# Point mutations in a minibinder against a Venturiales NAD(P)-binding protein

The target was an NAD(P)-binding protein from Venturiales.

Target sequence: MSTSSLPKRPADSGAQFCPPQHHNTEGPTDPKTTTLPPNFTVLIAGGSRGIGLGIARSYALAGVANLIISSRTLSSCEDAARSIIQLNPRVKVLCQECDVTSSEQIQNLFEAVKKGFGRLDVLVINAGSSTALTEVREGGLKDWPRGMIEGPSTELERLWKINVNAPFLLQHHFLPLLEETKDGAQAVIQIGSAAAHYIDPEIMATSYSLTKFAATRQIEHVHEGHNKNGIVAYCIQPGGVKTDLSDGVPEGKGWEKLLIDSPNLCGGFCIWLTKEKRQWLSGRYLDARWDIPTLLSKREEILNKDLLKLRMALN

Starting binder sequence: SDEQEELLQILVEALEEFIEESPDSSDAEVKEEGRRIIRFFIFQNDGFDEEELEEILDELIEARDS

The predicted pose of the binder on its target:
């Protein structure tokens, strides 16, 4: 066996915490074999494309009663709604244009949900942005801005508005309705990233990583502040999913080959997570690729050591 | 395991594609960027030894030069 030095980075992104990894829905995460409670109502902020649409489709296949799809353009939401209705004509779909960086537009979204359904079981916060690719690699390919110096000085502010401020505003406006829905799942899901846990500017843009760290910590605050009122809060790493212009990796076929997870993967995990209230997972960072039986076998360890949370490492 | 072997095959294909995209880069430049790809793969998947994966990269670079 190799006698190489100590590990340069802890293997603590959690990807192998619950092996084997899955790259699409299966078994416990298969939406077609799942039953959801009646009147189950899910809002997906950023639900018209990519991972968000995969989540919406998974809930539709599982028989969700009501879906609210929001994005910056109404036509994108309407396209997503048509796709969802083709999968399950019984789902009621509300489309709402919402720029999540606007508190006024989030208030309008809240009012539409309250008037249309009077309840909310799950808030999925998927609206977000990857870093803008800049600096051209040899061969004309774009890349992440590196470290603290490369790229425009305004990039962190841009990402912060979308990846940090918007999640806070969505939670600010929607937590009261989730709390009032006492018979509901009362769940908040932040779509996160392993970037929250990694500090290597060669692997991930520093600005993006900082915003994902902040968004992950917000979920811990939601749990600590609102669990007494019934709220369960989760941060989910959705896998490495290839999406249109927002895949978040450097340009090149080599990098694109590493994005092997289905956009449906996270949706199946969300359904498993929210079809019943899983108190022992609230306030924690989770990975959609984890094997559910293995995760269940770790319940006592997770509770006893309070795992899957951001902490200052002391031993 | 079968899962780890499938993931490794994906990494090898990613490195091959990257090397093919970099015909004018020196071996040192290709190795530096290939290490980034390896680190991203490990970050996403865990359970792999970086030095063993770098040996695979070295072999692929040598194959390019023959």

All structures and effects on binding reported here were computed, and none was measured experimentally.

## 1. F40→E

The F40→E mutant, altered in the binder's second helix, was predicted to bind worse than the starting sequence, which remained the parent. F40 had nestled among target residues W144, I203, V249, W255 and L258. Glutamate kept only W255 and added target L259, and the binder shifted position. This hydrophobic pocket probably suited an aromatic ring better than a carboxylate, which is costly to bury.

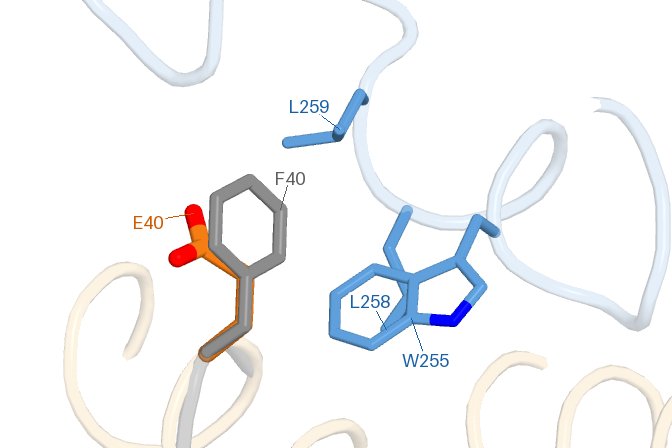
F40→E, with the old binder overlaid on the new pose, the old side chain gray, the new one orange and target W255, L258 and L259 blue. The close-ups each come from a single predicted structure, whose polar contacts are dashed; some don't hold up in repeat predictions, and the text doesn't count them.

## 2. E13→R

In the first helix, E13→R left predicted binding essentially unchanged and was not kept. Glutamate had rested against target K257, whereas arginine only grazed it. Binder E17 gained a salt bridge to the same lysine, which may have compensated.

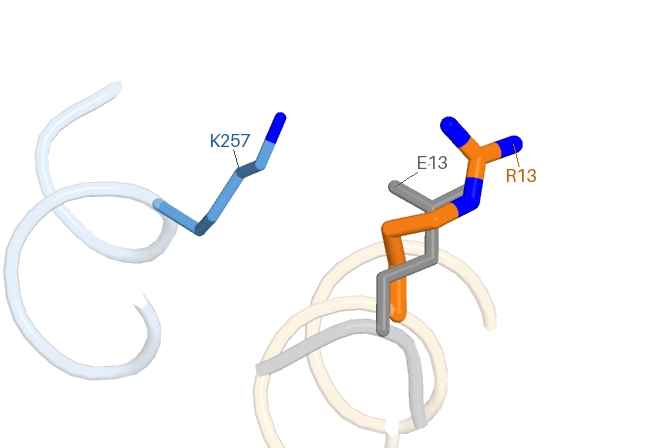
E13→R beside target K257.

## 3. E21→Q

The first-helix mutant E21→Q was, by the model, about as likely to bind as the parent sequence, which was retained. E21 had contacted target G252 and K253 and hydrogen-bonded to the K253 backbone. Glutamine only brushed this loop, suggesting that those interactions were dispensable.

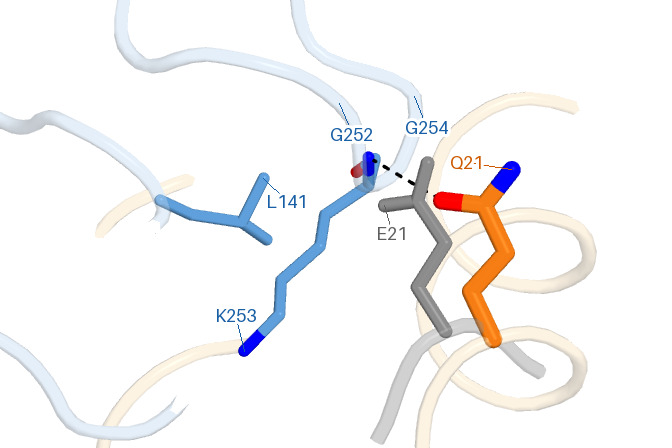
E21→Q near target G252, K253 and G254.

## 4. R36→E

R36→E, in the second helix, worsened predicted binding and was discarded. Arginine had formed salt bridges with target D143 and E202 and a hydrogen bond to the E202 backbone. Glutamate stayed against target W255 and paired instead with target R137 and R146, but placed negative charge near D143. The new pairings apparently did not make up for the old ones.

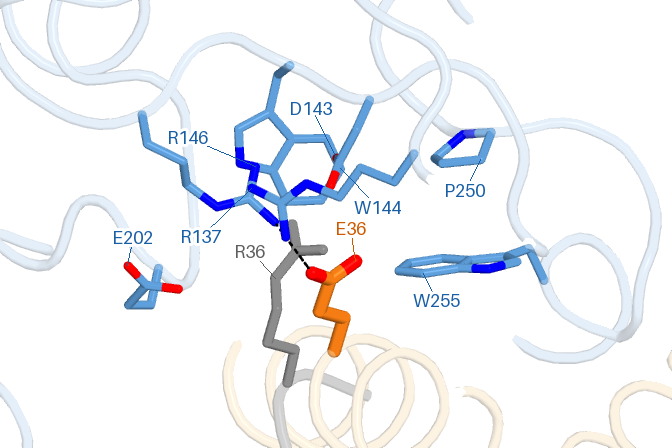
R36→E among target R137, D143, R146, E202 and W255.

## 5. Q44→M

With Q44→M, near the end of the second helix, the binder was predicted to bind far better, and this mutant became the parent sequence. Both residues hydrogen-bonded through their backbone to target R289. Elsewhere, binder R39 moved away from the like charge of target R9 and met target E202, while binder D46 traded contacts with target S13 and A15 for D12. These small changes did not explain so large a gain. Methionine may have been easier to shield from water than the polar amide.

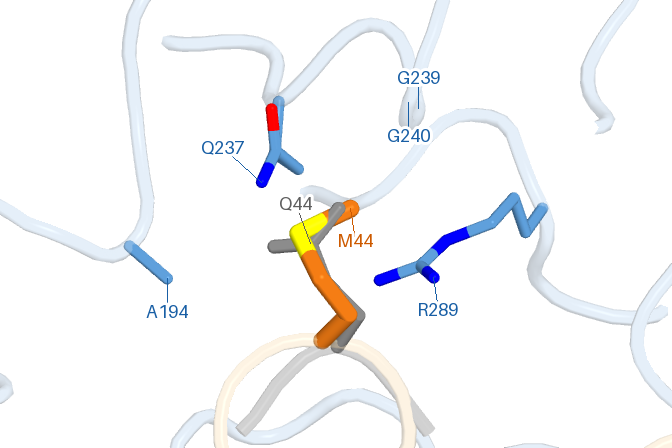
Q44→M with target A194, Q237, G239, G240 and R289.

## 6. A14→H

The first-helix mutation A14→H made binding less likely, by the model, than for the new parent sequence and was dropped. Alanine had fitted against target G254, K257 and L258. Histidine added hydrogen bonds to the target backbone at K253 and G254 but lost K257, as did binder E13. The bulkier ring may have disturbed a close fit.

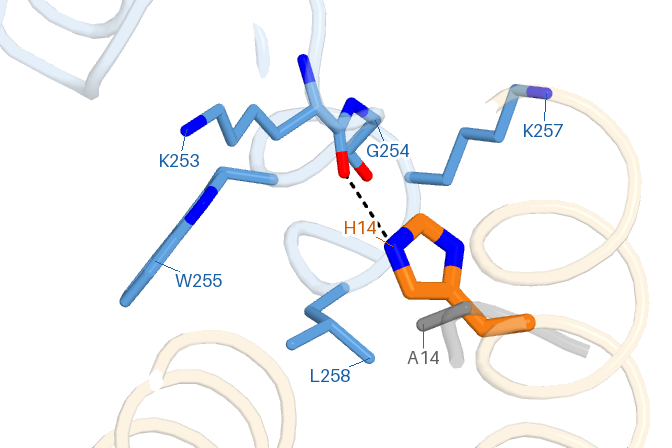
A14→H beside target K253, G254, K257 and L258.

## 7. E21→S

E21→S, in the first helix, had little effect on predicted binding and was not adopted. Serine still touched target K253 but lost the hydrogen bond to its backbone and the contact with target G252. As with glutamine, the result suggested that this position did not need a carboxylate.

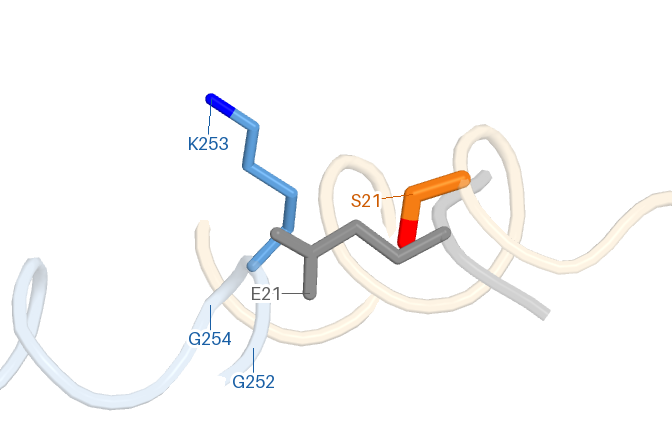
E21→S near target G252, K253 and G254.

## 8. D46→G

The D46→G mutant, changed in the loop after the second helix, was predicted to bind about as well as the parent sequence, which stood. Aspartate had lain against target D12 and Q16, which glycine scarcely reached. Relief of repulsion from D12 may have balanced the lost contact.

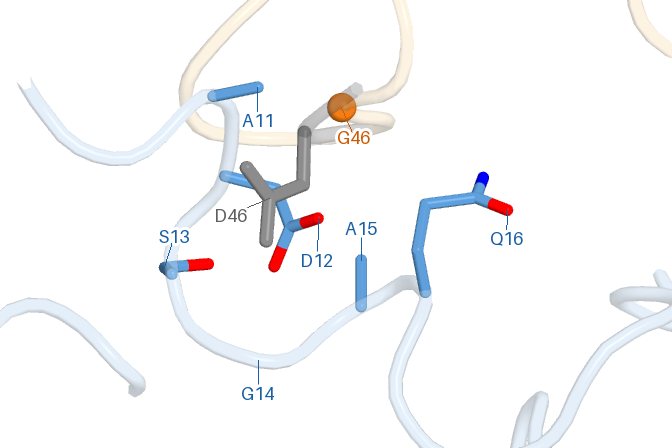
D46→G alongside target residues A11 to Q16.

## 9. R36→V

The second-helix mutant R36→V was predicted to bind worse and was set aside. Valine preserved contact with target W255 but lost the salt bridge to target D143 and the hydrogen bond to the backbone of target E202. Together with the glutamate result, this pointed to a need for arginine's reach and positive, hydrogen-donating tip.

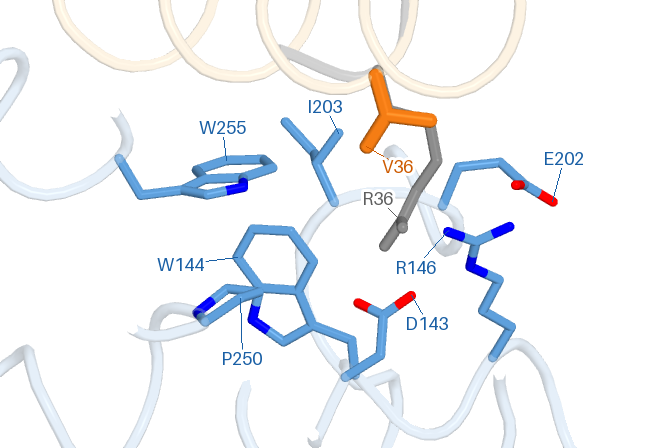
R36→V among target D143, R146, E202 and W255.

## 10. E62→A

Predicted binding was about the same after E62→A in the third helix, so the parent sequence was kept. Neither residue made a lasting contact with the target, consistent with a position outside the interface.

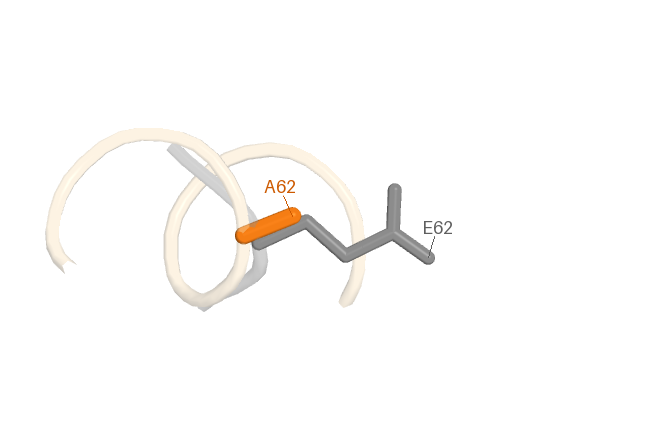
E62→A, with no target residue near enough to draw.

## 11. I42→E

I42→E, in the second helix, yielded a mutant less likely to bind, by the model, and was rejected. Isoleucine had only skimmed target S13 and Y198, and glutamate skimmed S13 alone. Such marginal contacts offered no clear explanation for the loss.

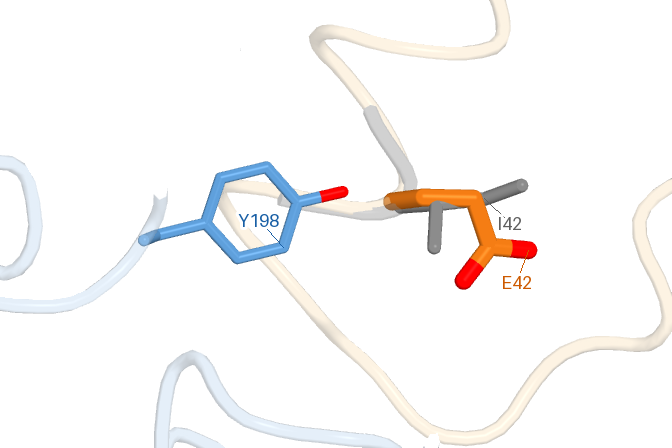
I42→E near target Y198.

## 12. S25→A

S25→A, in the loop between the first two helices, was neutral for predicted binding and was not carried forward. It removed a hydrogen bond to target E138, while binder D46 gained one to target S13. The serine's bond therefore appeared nonessential.

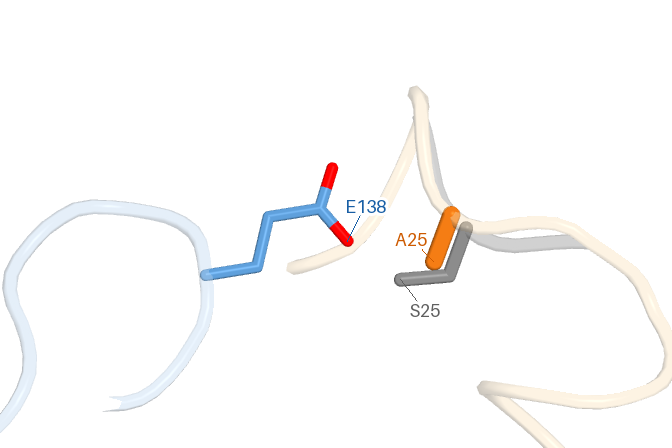
S25→A beside target E138.

## 13. E3→Q

Early in the first helix, E3→Q left the binder about as likely to bind, by the model, and was not retained. Glutamine kept the contact with target P20, reached target Q21 and hydrogen-bonded to its backbone. Such bonds may add little when they merely replace bonds to water.

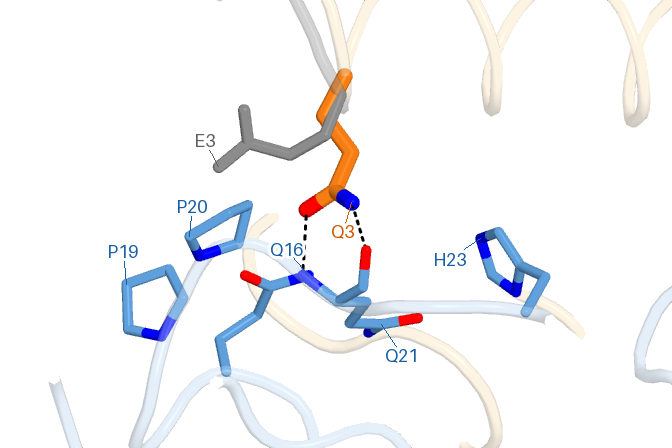
E3→Q with target P20 and Q21.

## 14. F18→L

The F18→L mutant, altered in the first helix, was predicted to bind better and became the parent sequence. Phenylalanine had made only glancing contact with target G254, whereas leucine settled against target K253. Binder I10 also gained contact with target L258, and binder E17 hydrogen-bonded to the G254 backbone, although binder E13 lost its salt bridge to target K257. The smaller side chain may have let the helix seat more favorably.

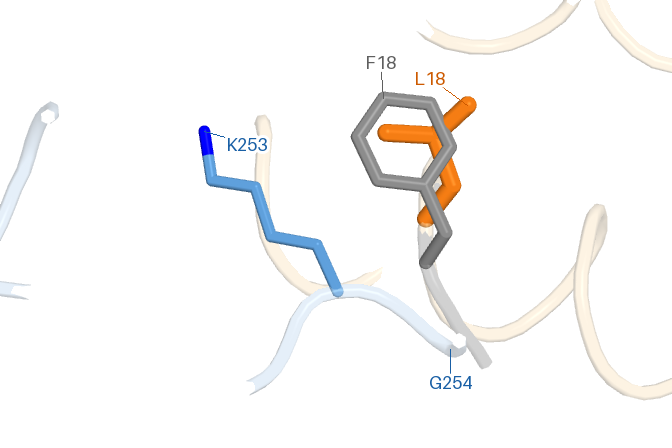
F18→L beside target K253 and G254.

## 15. F43→Y

F43→Y, in the second helix, made no appreciable difference to predicted binding, and the parent sequence stayed in place. Both rings lay against target A194, Y198, I203 and M204, and both residues hydrogen-bonded through their backbone to target S13. Tyrosine added hydrogen bonds to target S193 and the backbone of target A195, perhaps just repaying the cost of burying its hydroxyl.

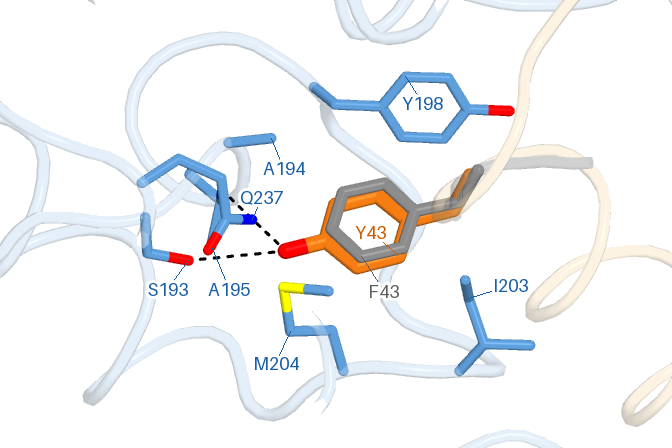
F43→Y among target S193, A194, A195, Y198, I203 and M204.

## Final design and target preferences

The best design carried Q44→M/F18→L and was predicted to bind far better than the starting sequence.

Final binder sequence: SDEQEELLQILVEALEELIEESPDSSDAEVKEEGRRIIRFFIFMNDGFDEEELEEILDELIEARDS

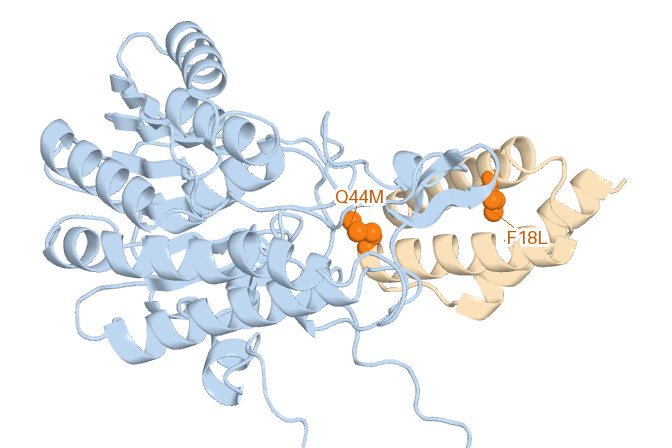
The final complex, with the target pale blue, the binder pale orange and the mutated side chains as orange spheres.

The predictions favored an interface built around the binder's second helix: hydrophobic F40 in the pocket lined by target W144 and W255, phenylalanine or tyrosine at 43, R36 reaching target D143 and E202, and methionine over glutamine at 44. On the binder's first helix, they favored small alanine at 14 and leucine at 18, facing the target segment from K253 to L258.

Binder positions 3, 13, 21, 25, 46 and 62 tolerated the mutations tried, and extra hydrogen bonds did not reliably improve predicted binding. The changes to avoid, by the model, were glutamate at binder positions 36, 40 or 42, valine at 36 and histidine at 14.